Minibinder design against a bacterial YceI-like protein

A methionine in one of the target's loops sits at the centre of this site, with a phenylalanine beside it. The target is a bacterial lipid/polyisoprenoid-binding YceI-like domain-containing protein, and the binder has 74 residues. All structures and binding outcomes here come from computation, and none is measured in the lab.

Target sequence: MKSFFLVSLFFSFVLGANYKINESKVTYYGNHYLHKWEGSSSNIKGGVSFNKFNGKYQCSLTIPLNTFSSGNANRDSNMLIYCKAFDFPAIQFQSTSISLNQKSIDIEGSIDFAGIRRPLKTTAIINELSDEYFSIEGQFEISLSEFEIKRPSLMFVKIEDNMQIQYLIKGVINE

Starting binder: MIEELKDEIDELYDEADDMGGEMGEKLKVLLRMFMKYLEELEESGDDNEEELEEIRENLELVRDYIHGSFNPTF

Predicted starting complex, target first:
Amino acid sequence: MKSFFLVSLFFSFVLGANYKINESKVTYYGNHYLHKWEGSSSNIKGGVSFNKFNGKYQCSLTIPLNTFSSGNANRDSNMLIYCKAFDFPAIQFQSTSISLNQKSIDIEGSIDFAGIRRPLKTTAIINELSDEYFSIEGQFEISLSEFEIKRPSLMFVKIEDNMQIQYLIKGVINE
Amino acid sequence: MIEELKDEIDELYDEADDMGGEMGEKLKVLLRMFMKYLEELEESGDDNEEELEEIRENLELVRDYIHGSFNPTF
């Protein structure tokens, strides 16, 4: 009996792609005992790259703090002051793990915000995913005190420490 | 100035009570806290000019909230 064998040829029929982010929205939700507000930025810079040496995706994002708008210019200026934007003008994100599931993406990495680096985990819902583009959305929470951001008071009550973040990120193939 | 602030808190408390609902109840909680803080300052015997002015400024915010002109910078 001679045949063997098989040659198990493990072909990767799907090569990874690089994407450039071309549309985005990140929204924060602030909460106080008597008052709620939100602000958003549509100016996420960065992309998603495929590392051919380890077969994994990597994501690097930058959000300038001065691109957030809440519809109130004084609020936006105070946000920059409280978030120390003079010294740390942008939020930086760098992934450490991106895992695709059938309809979701598990994303792990680190966020640099207001001079403090913290781990971040989020699970994004896949709206669209093809060779040419993607659209994902998700949410996570941050703690202002973990970034050493002073919580302003209004009527002697501090704003809530936990802040919900929602994101929608779209990208197109960049070779 | 303390008695004027107490009178203003009492007035706003009545307005919040007339407003009713969840928000009226929340405002009454805040106004009771303002009264308690003001009474503590009165009993301290210290010069509390900055703290009293802070209470006055926050009572203006409560008034703005009740009257629909609240526009906070946070």

In the starting model, binder helices 2 and 3 gather around that pair, target M155 and F156. Helix 2 also lies against target Y33 and L34 in another loop, while the binder's C-terminal tail reaches target H35 and N78. Each candidate is made from the best design so far and compared with it.

1. L27R, L30R and F34G alter helix 2, and P72G alters the tail. Binder L27 touches target L34, binder L30 meets target Y33, L34 and M155, binder F34 covers target M155 and F156, and binder P72 rests on target H35. For binding, the set is predicted to be highly detrimental. No reliable complex emerges. Arginines bring charge to a nonpolar surface and glycines remove packing, though the cause cannot be assigned to one mutation.

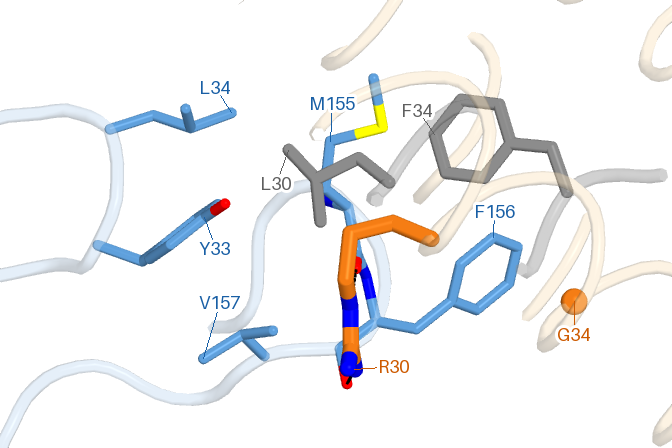
Binder L30R and F34G near target Y33, L34, M155 and F156, with old side chains gray, new ones orange and target residues blue. Only one of the repeated predictions is pictured each time, with dashes for its possible hydrogen bonds; a bond that most other predictions lack is treated as absent in the text.

2. L30I and Y37M change helix 2, where the leucine contacts target Y33, L34 and M155 and the tyrosine contacts target F156. The result is likely a far better binder than the starting design. Both new side chains keep their partners. Binder V29 now reaches target Y33 and binder Y65 reaches target M155, although the tail loses two hydrogen bonds. The reshaped nonpolar face may seat the helices more closely. Both mutations are carried forward, with the credit shared.

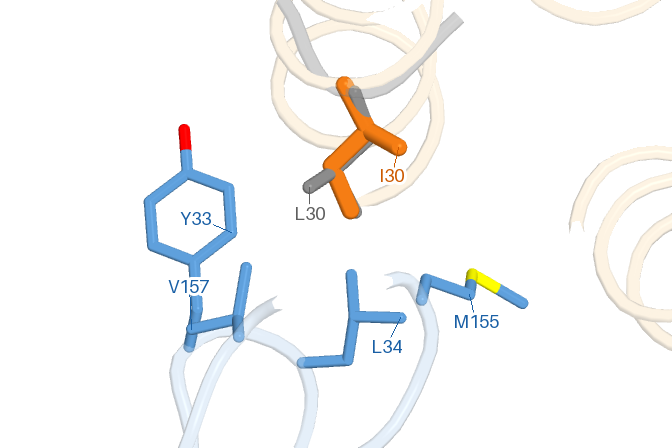
Binder L30I beside target Y33, L34 and M155.

3. V62I adds one carbon to a helix 3 residue that lies against target M155. It leaves the predicted hold on the target much looser. The isoleucine still touches the methionine, but the contacts just gained by binder V29 and Y65 disappear. Space here seems tight enough that a slightly larger side chain displaces its neighbours.

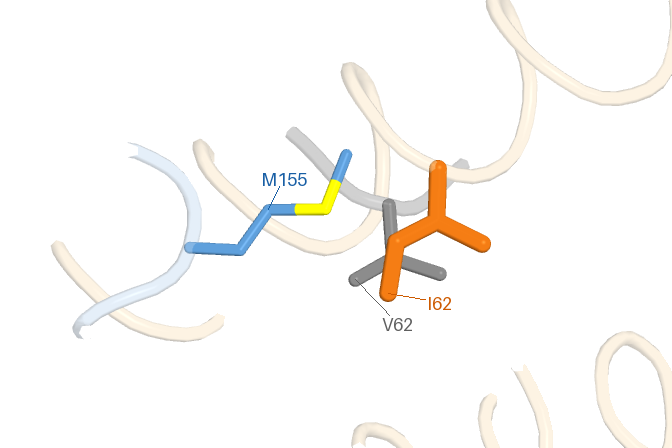
Binder V62I next to target M155.

4. This candidate combines K26I in helix 2, L61W in helix 3, and F70L and F74V in the tail. The lysine hydrogen-bonds to the backbone of target Y33, the leucine touches target M155, and binder F70 touches target L154. Binder F74 nestles among target H32, H35, W37, P152, S153, L154 and I159. With these mutations in place, the target is expected to be engaged far worse. The binder's placement becomes uncertain. A lost hydrogen bond, crowding by tryptophan and an underfilled pocket are all possible causes.

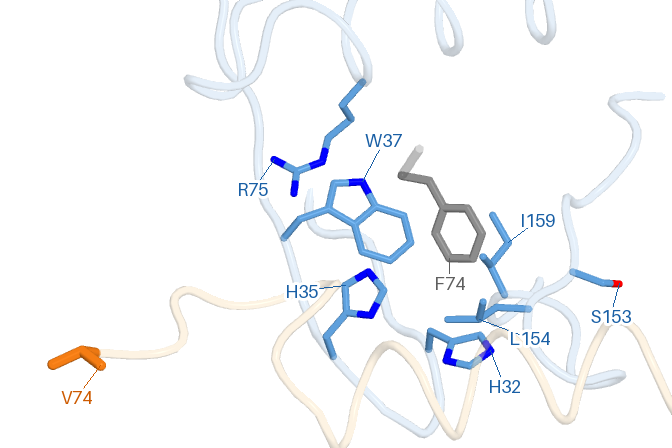
Binder F74V, overlaid on the earlier design's pose, among target H32, H35, W37, L154 and I159.

5. I30M and F34D replace two helix 2 residues that both touch target M155, the first also meeting target Y33 and L34 and the second target F156. The computed effect on binding is severely detrimental, and the model settles on no dependable arrangement. Aspartate is the likelier culprit, since burying its charge against nonpolar residues is costly, but it is not tested alone.

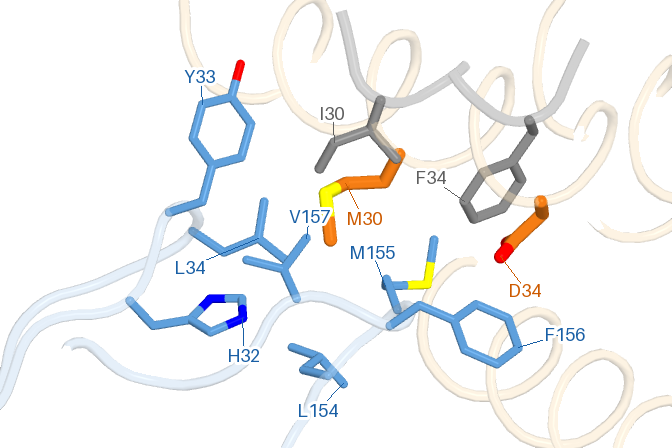
Binder I30M and F34D near target Y33, L34, M155 and F156.

6. E54F puts an aromatic ring in helix 3, where the glutamate lies against target F156. This is likely a much poorer binder than the best design so far. Without a trustworthy pose, contacts cannot explain the loss. Pairing two rings looks attractive, but the position may need a flexible side chain whose polar tip can face water.

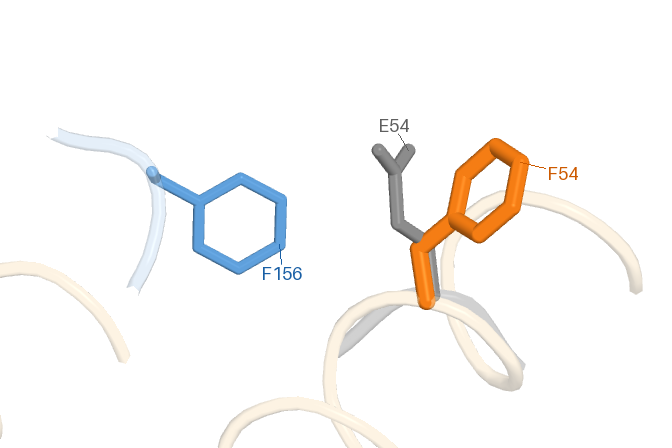
Binder E54F, overlaid on the earlier design's pose, beside target F156.

7. N58K replaces the helix 3 asparagine that hydrogen-bonds to the backbone of target M155 and contacts both it and target F156. The modelled grip becomes far looser. Lysine keeps only the contact with target F156. The short amide probably fixes the loop against the helix at a distance that a long, charged side chain cannot match.

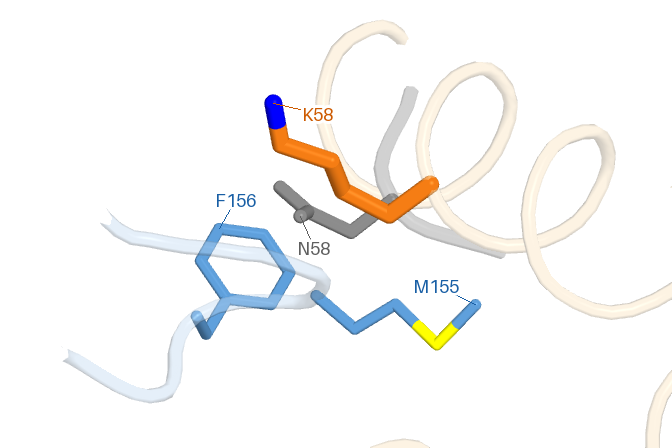
Binder N58K at target M155 and F156.

8. K26E and I30V in helix 2 accompany E54K and V62M in helix 3. The lysine bonds to the backbone of target Y33, the isoleucine touches target Y33, L34 and M155, the glutamate touches target F156, and the valine touches target M155. With all four in place, predicted engagement is far worse, and no credible complex forms. Glutamate cannot donate the lysine's hydrogen bond, and methionine may crowd position 62 as isoleucine seems to, but the effects are inseparable.

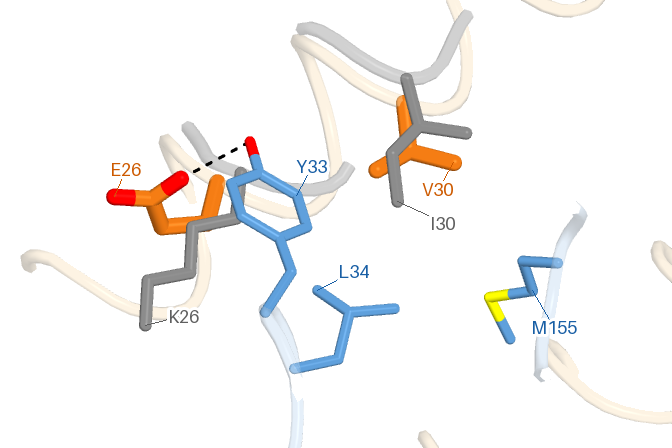
Binder I30V and K26E near target Y33, L34 and M155.

9. E8M changes a helix 1 residue with no persistent target contact, and T73S changes a tail residue whose backbone hydrogen-bonds to target N78. The pair is predicted to be detrimental to binding. Serine keeps the bond and methionine makes no lasting contact, while binder L61 slips off target M155. The contacts leave the cause unclear, though serine may make the tail more mobile.

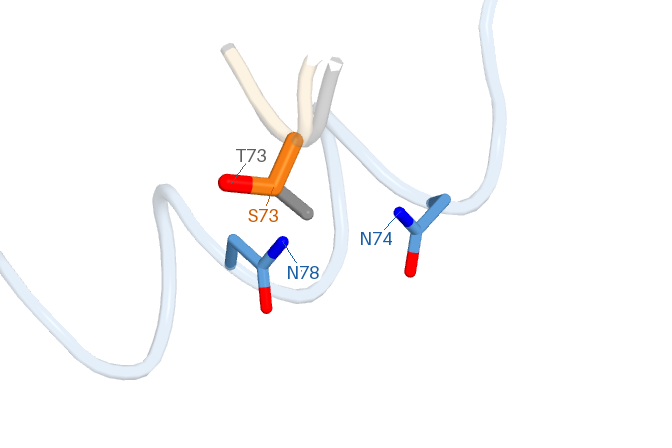
Binder T73S near target N74 and N78.

10. M23Q in helix 2 joins L61N and Y65W in helix 3 and T73P in the tail. The methionine only grazes target L34, the leucine touches target M155, the tyrosine touches both, and the threonine's backbone bonds to target N78. This candidate is likely a better binder than the best design so far. Glutamine adds a hydrogen bond to the backbone of target L34, and tryptophan extends the packing to target H35 and L154. Asparagine and proline preserve the earlier contacts, with proline perhaps stiffening the tail. Any of these could contribute, and all four are kept.

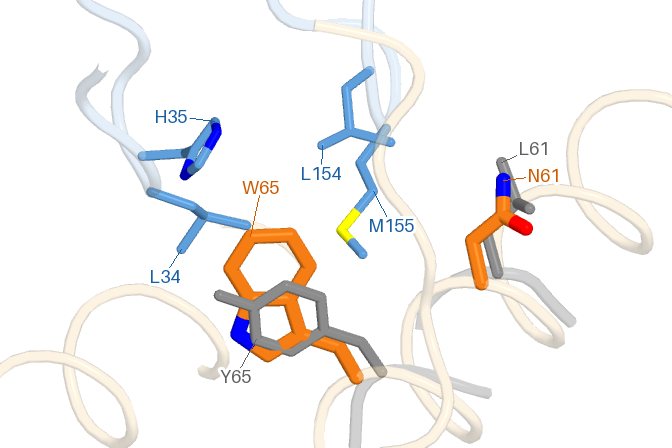
Binder Y65W and L61N against target L34, H35, L154 and M155.

11. W65F shrinks the helix 3 ring that spans target L34, H35, L154 and M155. It leaves the expected hold looser. Phenylalanine retains target L34 and M155 but misses the other two, just as tyrosine does. This single change suggests that tryptophan's second ring is useful because it bridges more of the two target segments.

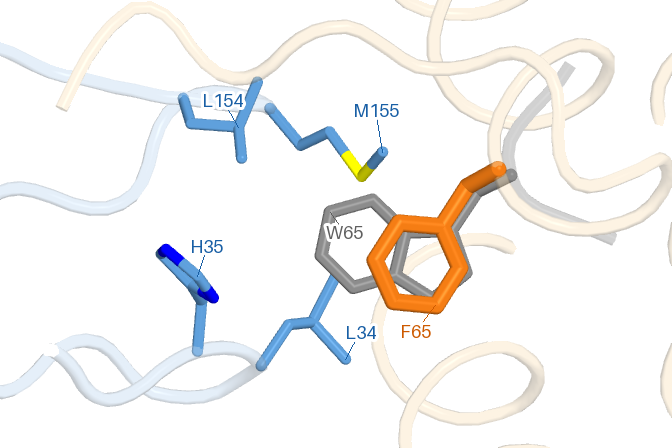
Binder W65F among target L34, H35, L154 and M155.

12. K26I replaces the helix 2 lysine bonded to the backbone of target Y33, and F74L replaces the terminal ring in the pocket lined by target H32, W37, P152, L154 and I159. With both in place, the target is engaged far worse in the prediction, and the pose is unreliable. As in candidate 4, the binder gives up a hydrogen-bond donor and a pocket-filling ring together, so either loss could be responsible.

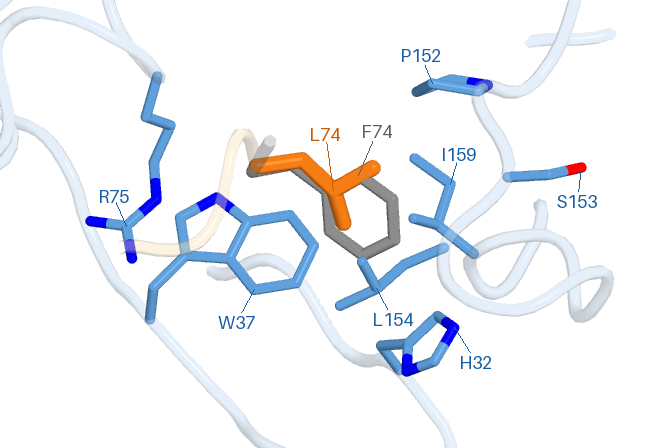
Binder F74L among target H32, W37, P152, L154 and I159.

13. F70L changes a tail residue that rests on target L154. For binding, it is predicted to be beneficial. Leucine keeps that contact, and binder N61 now reaches target L154 too. Binder N71 regains a hydrogen bond to target N72 and touches target N74. The smaller side chain may let the tail settle closer, and it is carried forward. Its presence in candidate 4 shows how a combination can hide a useful mutation, although the background there differs.

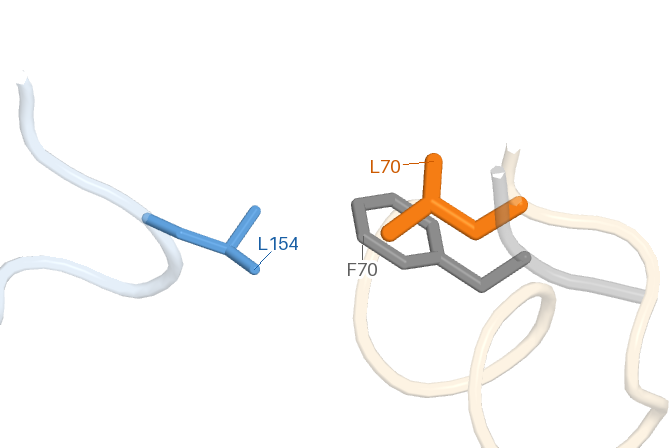
Binder F70L beside target L154.

14. F34K in helix 2 and N58H in helix 3 replace residues that each contact target M155 and F156, the asparagine also bonding to the methionine's backbone. The outcome is likely a far poorer binder. Lysine loses target M155, histidine keeps the packing without the hydrogen bond, and binder I55 leaves target F156. A new backbone bond from binder P73 to target Y82 evidently does not compensate for loosening around the central loop.

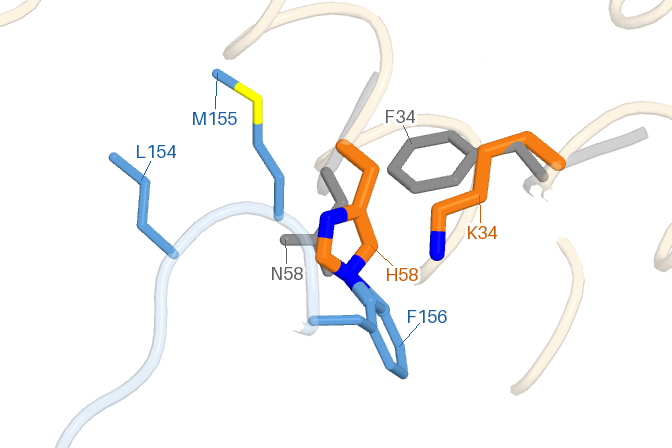
Binder N58H and F34K near target L154, M155 and F156.

15. K26V and V29L alter helix 2, where the lysine touches target Y33 and L34 and bonds to the tyrosine's backbone, and the valine just brushes that tyrosine. They leave the computed hold much looser. The new valine keeps the packing but cannot make the hydrogen bond, leucine finds no stable partner, and binder N71 loses its bond to target N72. Every candidate lacking binder K26 fares badly, which points to its donor group, although it is never changed alone.

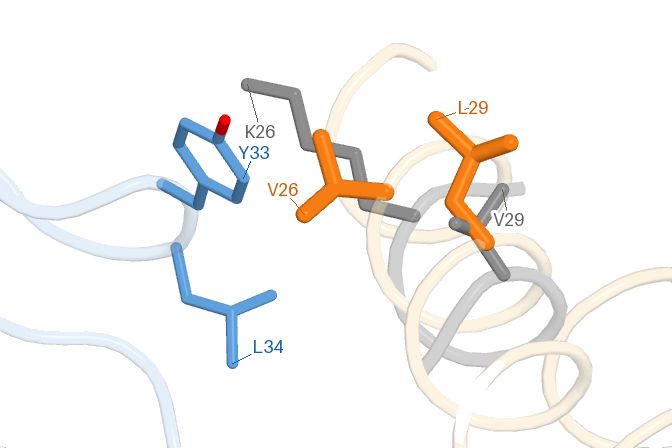
Binder K26V and V29L beside target Y33 and L34.

16. Q23L and F34Y in helix 2 come with P72M and P73T in the tail. The glutamine bonds to the backbone of target L34, the phenylalanine covers target M155 and F156, and the proline backbones bond to target N74 and N78, respectively. With this set in place, modelled engagement is far worse, and no convincing pose remains. Losing the amide, adding a hydroxyl to the nonpolar face and freeing the tail could each play a part.

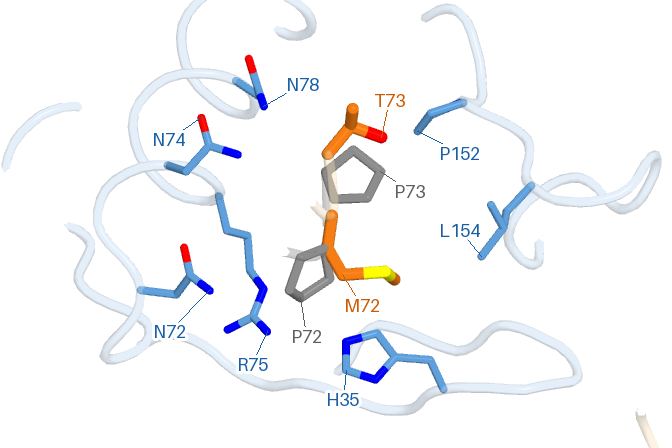
Binder P72M and P73T near target N74, R75, N78 and L154.

The best design overall is candidate 13, carrying M23Q, L30I, Y37M, L61N, Y65W, F70L and T73P. Its interface is modelled with confidence, and it is predicted to bind far better than the starting design.

Final binder: MIEELKDEIDELYDEADDMGGEQGEKLKVILRMFMKMLEELEESGDDNEEELEEIRENLENVRDWIHGSLNPPF

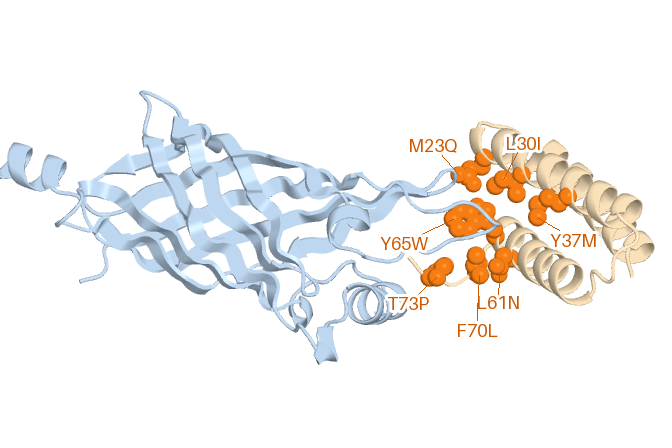
The final complex, with the target pale blue, the binder pale orange and side chains that differ from the start shown as orange spheres.

The predictions favor a close-fitting, mostly nonpolar surround for target M155 and F156, built from binder I30, F34, M37, I55 and V62. Single changes give the clearest preferences in the binder: glutamate over phenylalanine at 54, asparagine over lysine at 58, valine over isoleucine at 62, tryptophan over phenylalanine at 65, and leucine over phenylalanine at 70.

They also favor side chains that hydrogen-bond to the target's loop backbones, with binder Q23, K26 and N58 reaching target L34, Y33 and M155, respectively. In the tail, they favor prolines at 72 and 73 and an aromatic F74 in the pocket by target W37. Support for the tail prolines, F74, Q23 and K26 is less direct, coming from combined mutations. The changes to avoid, on these predictions, are charge at binder positions 30 and 34, extra bulk at 62, and trading a backbone hydrogen bond for nonpolar contact alone.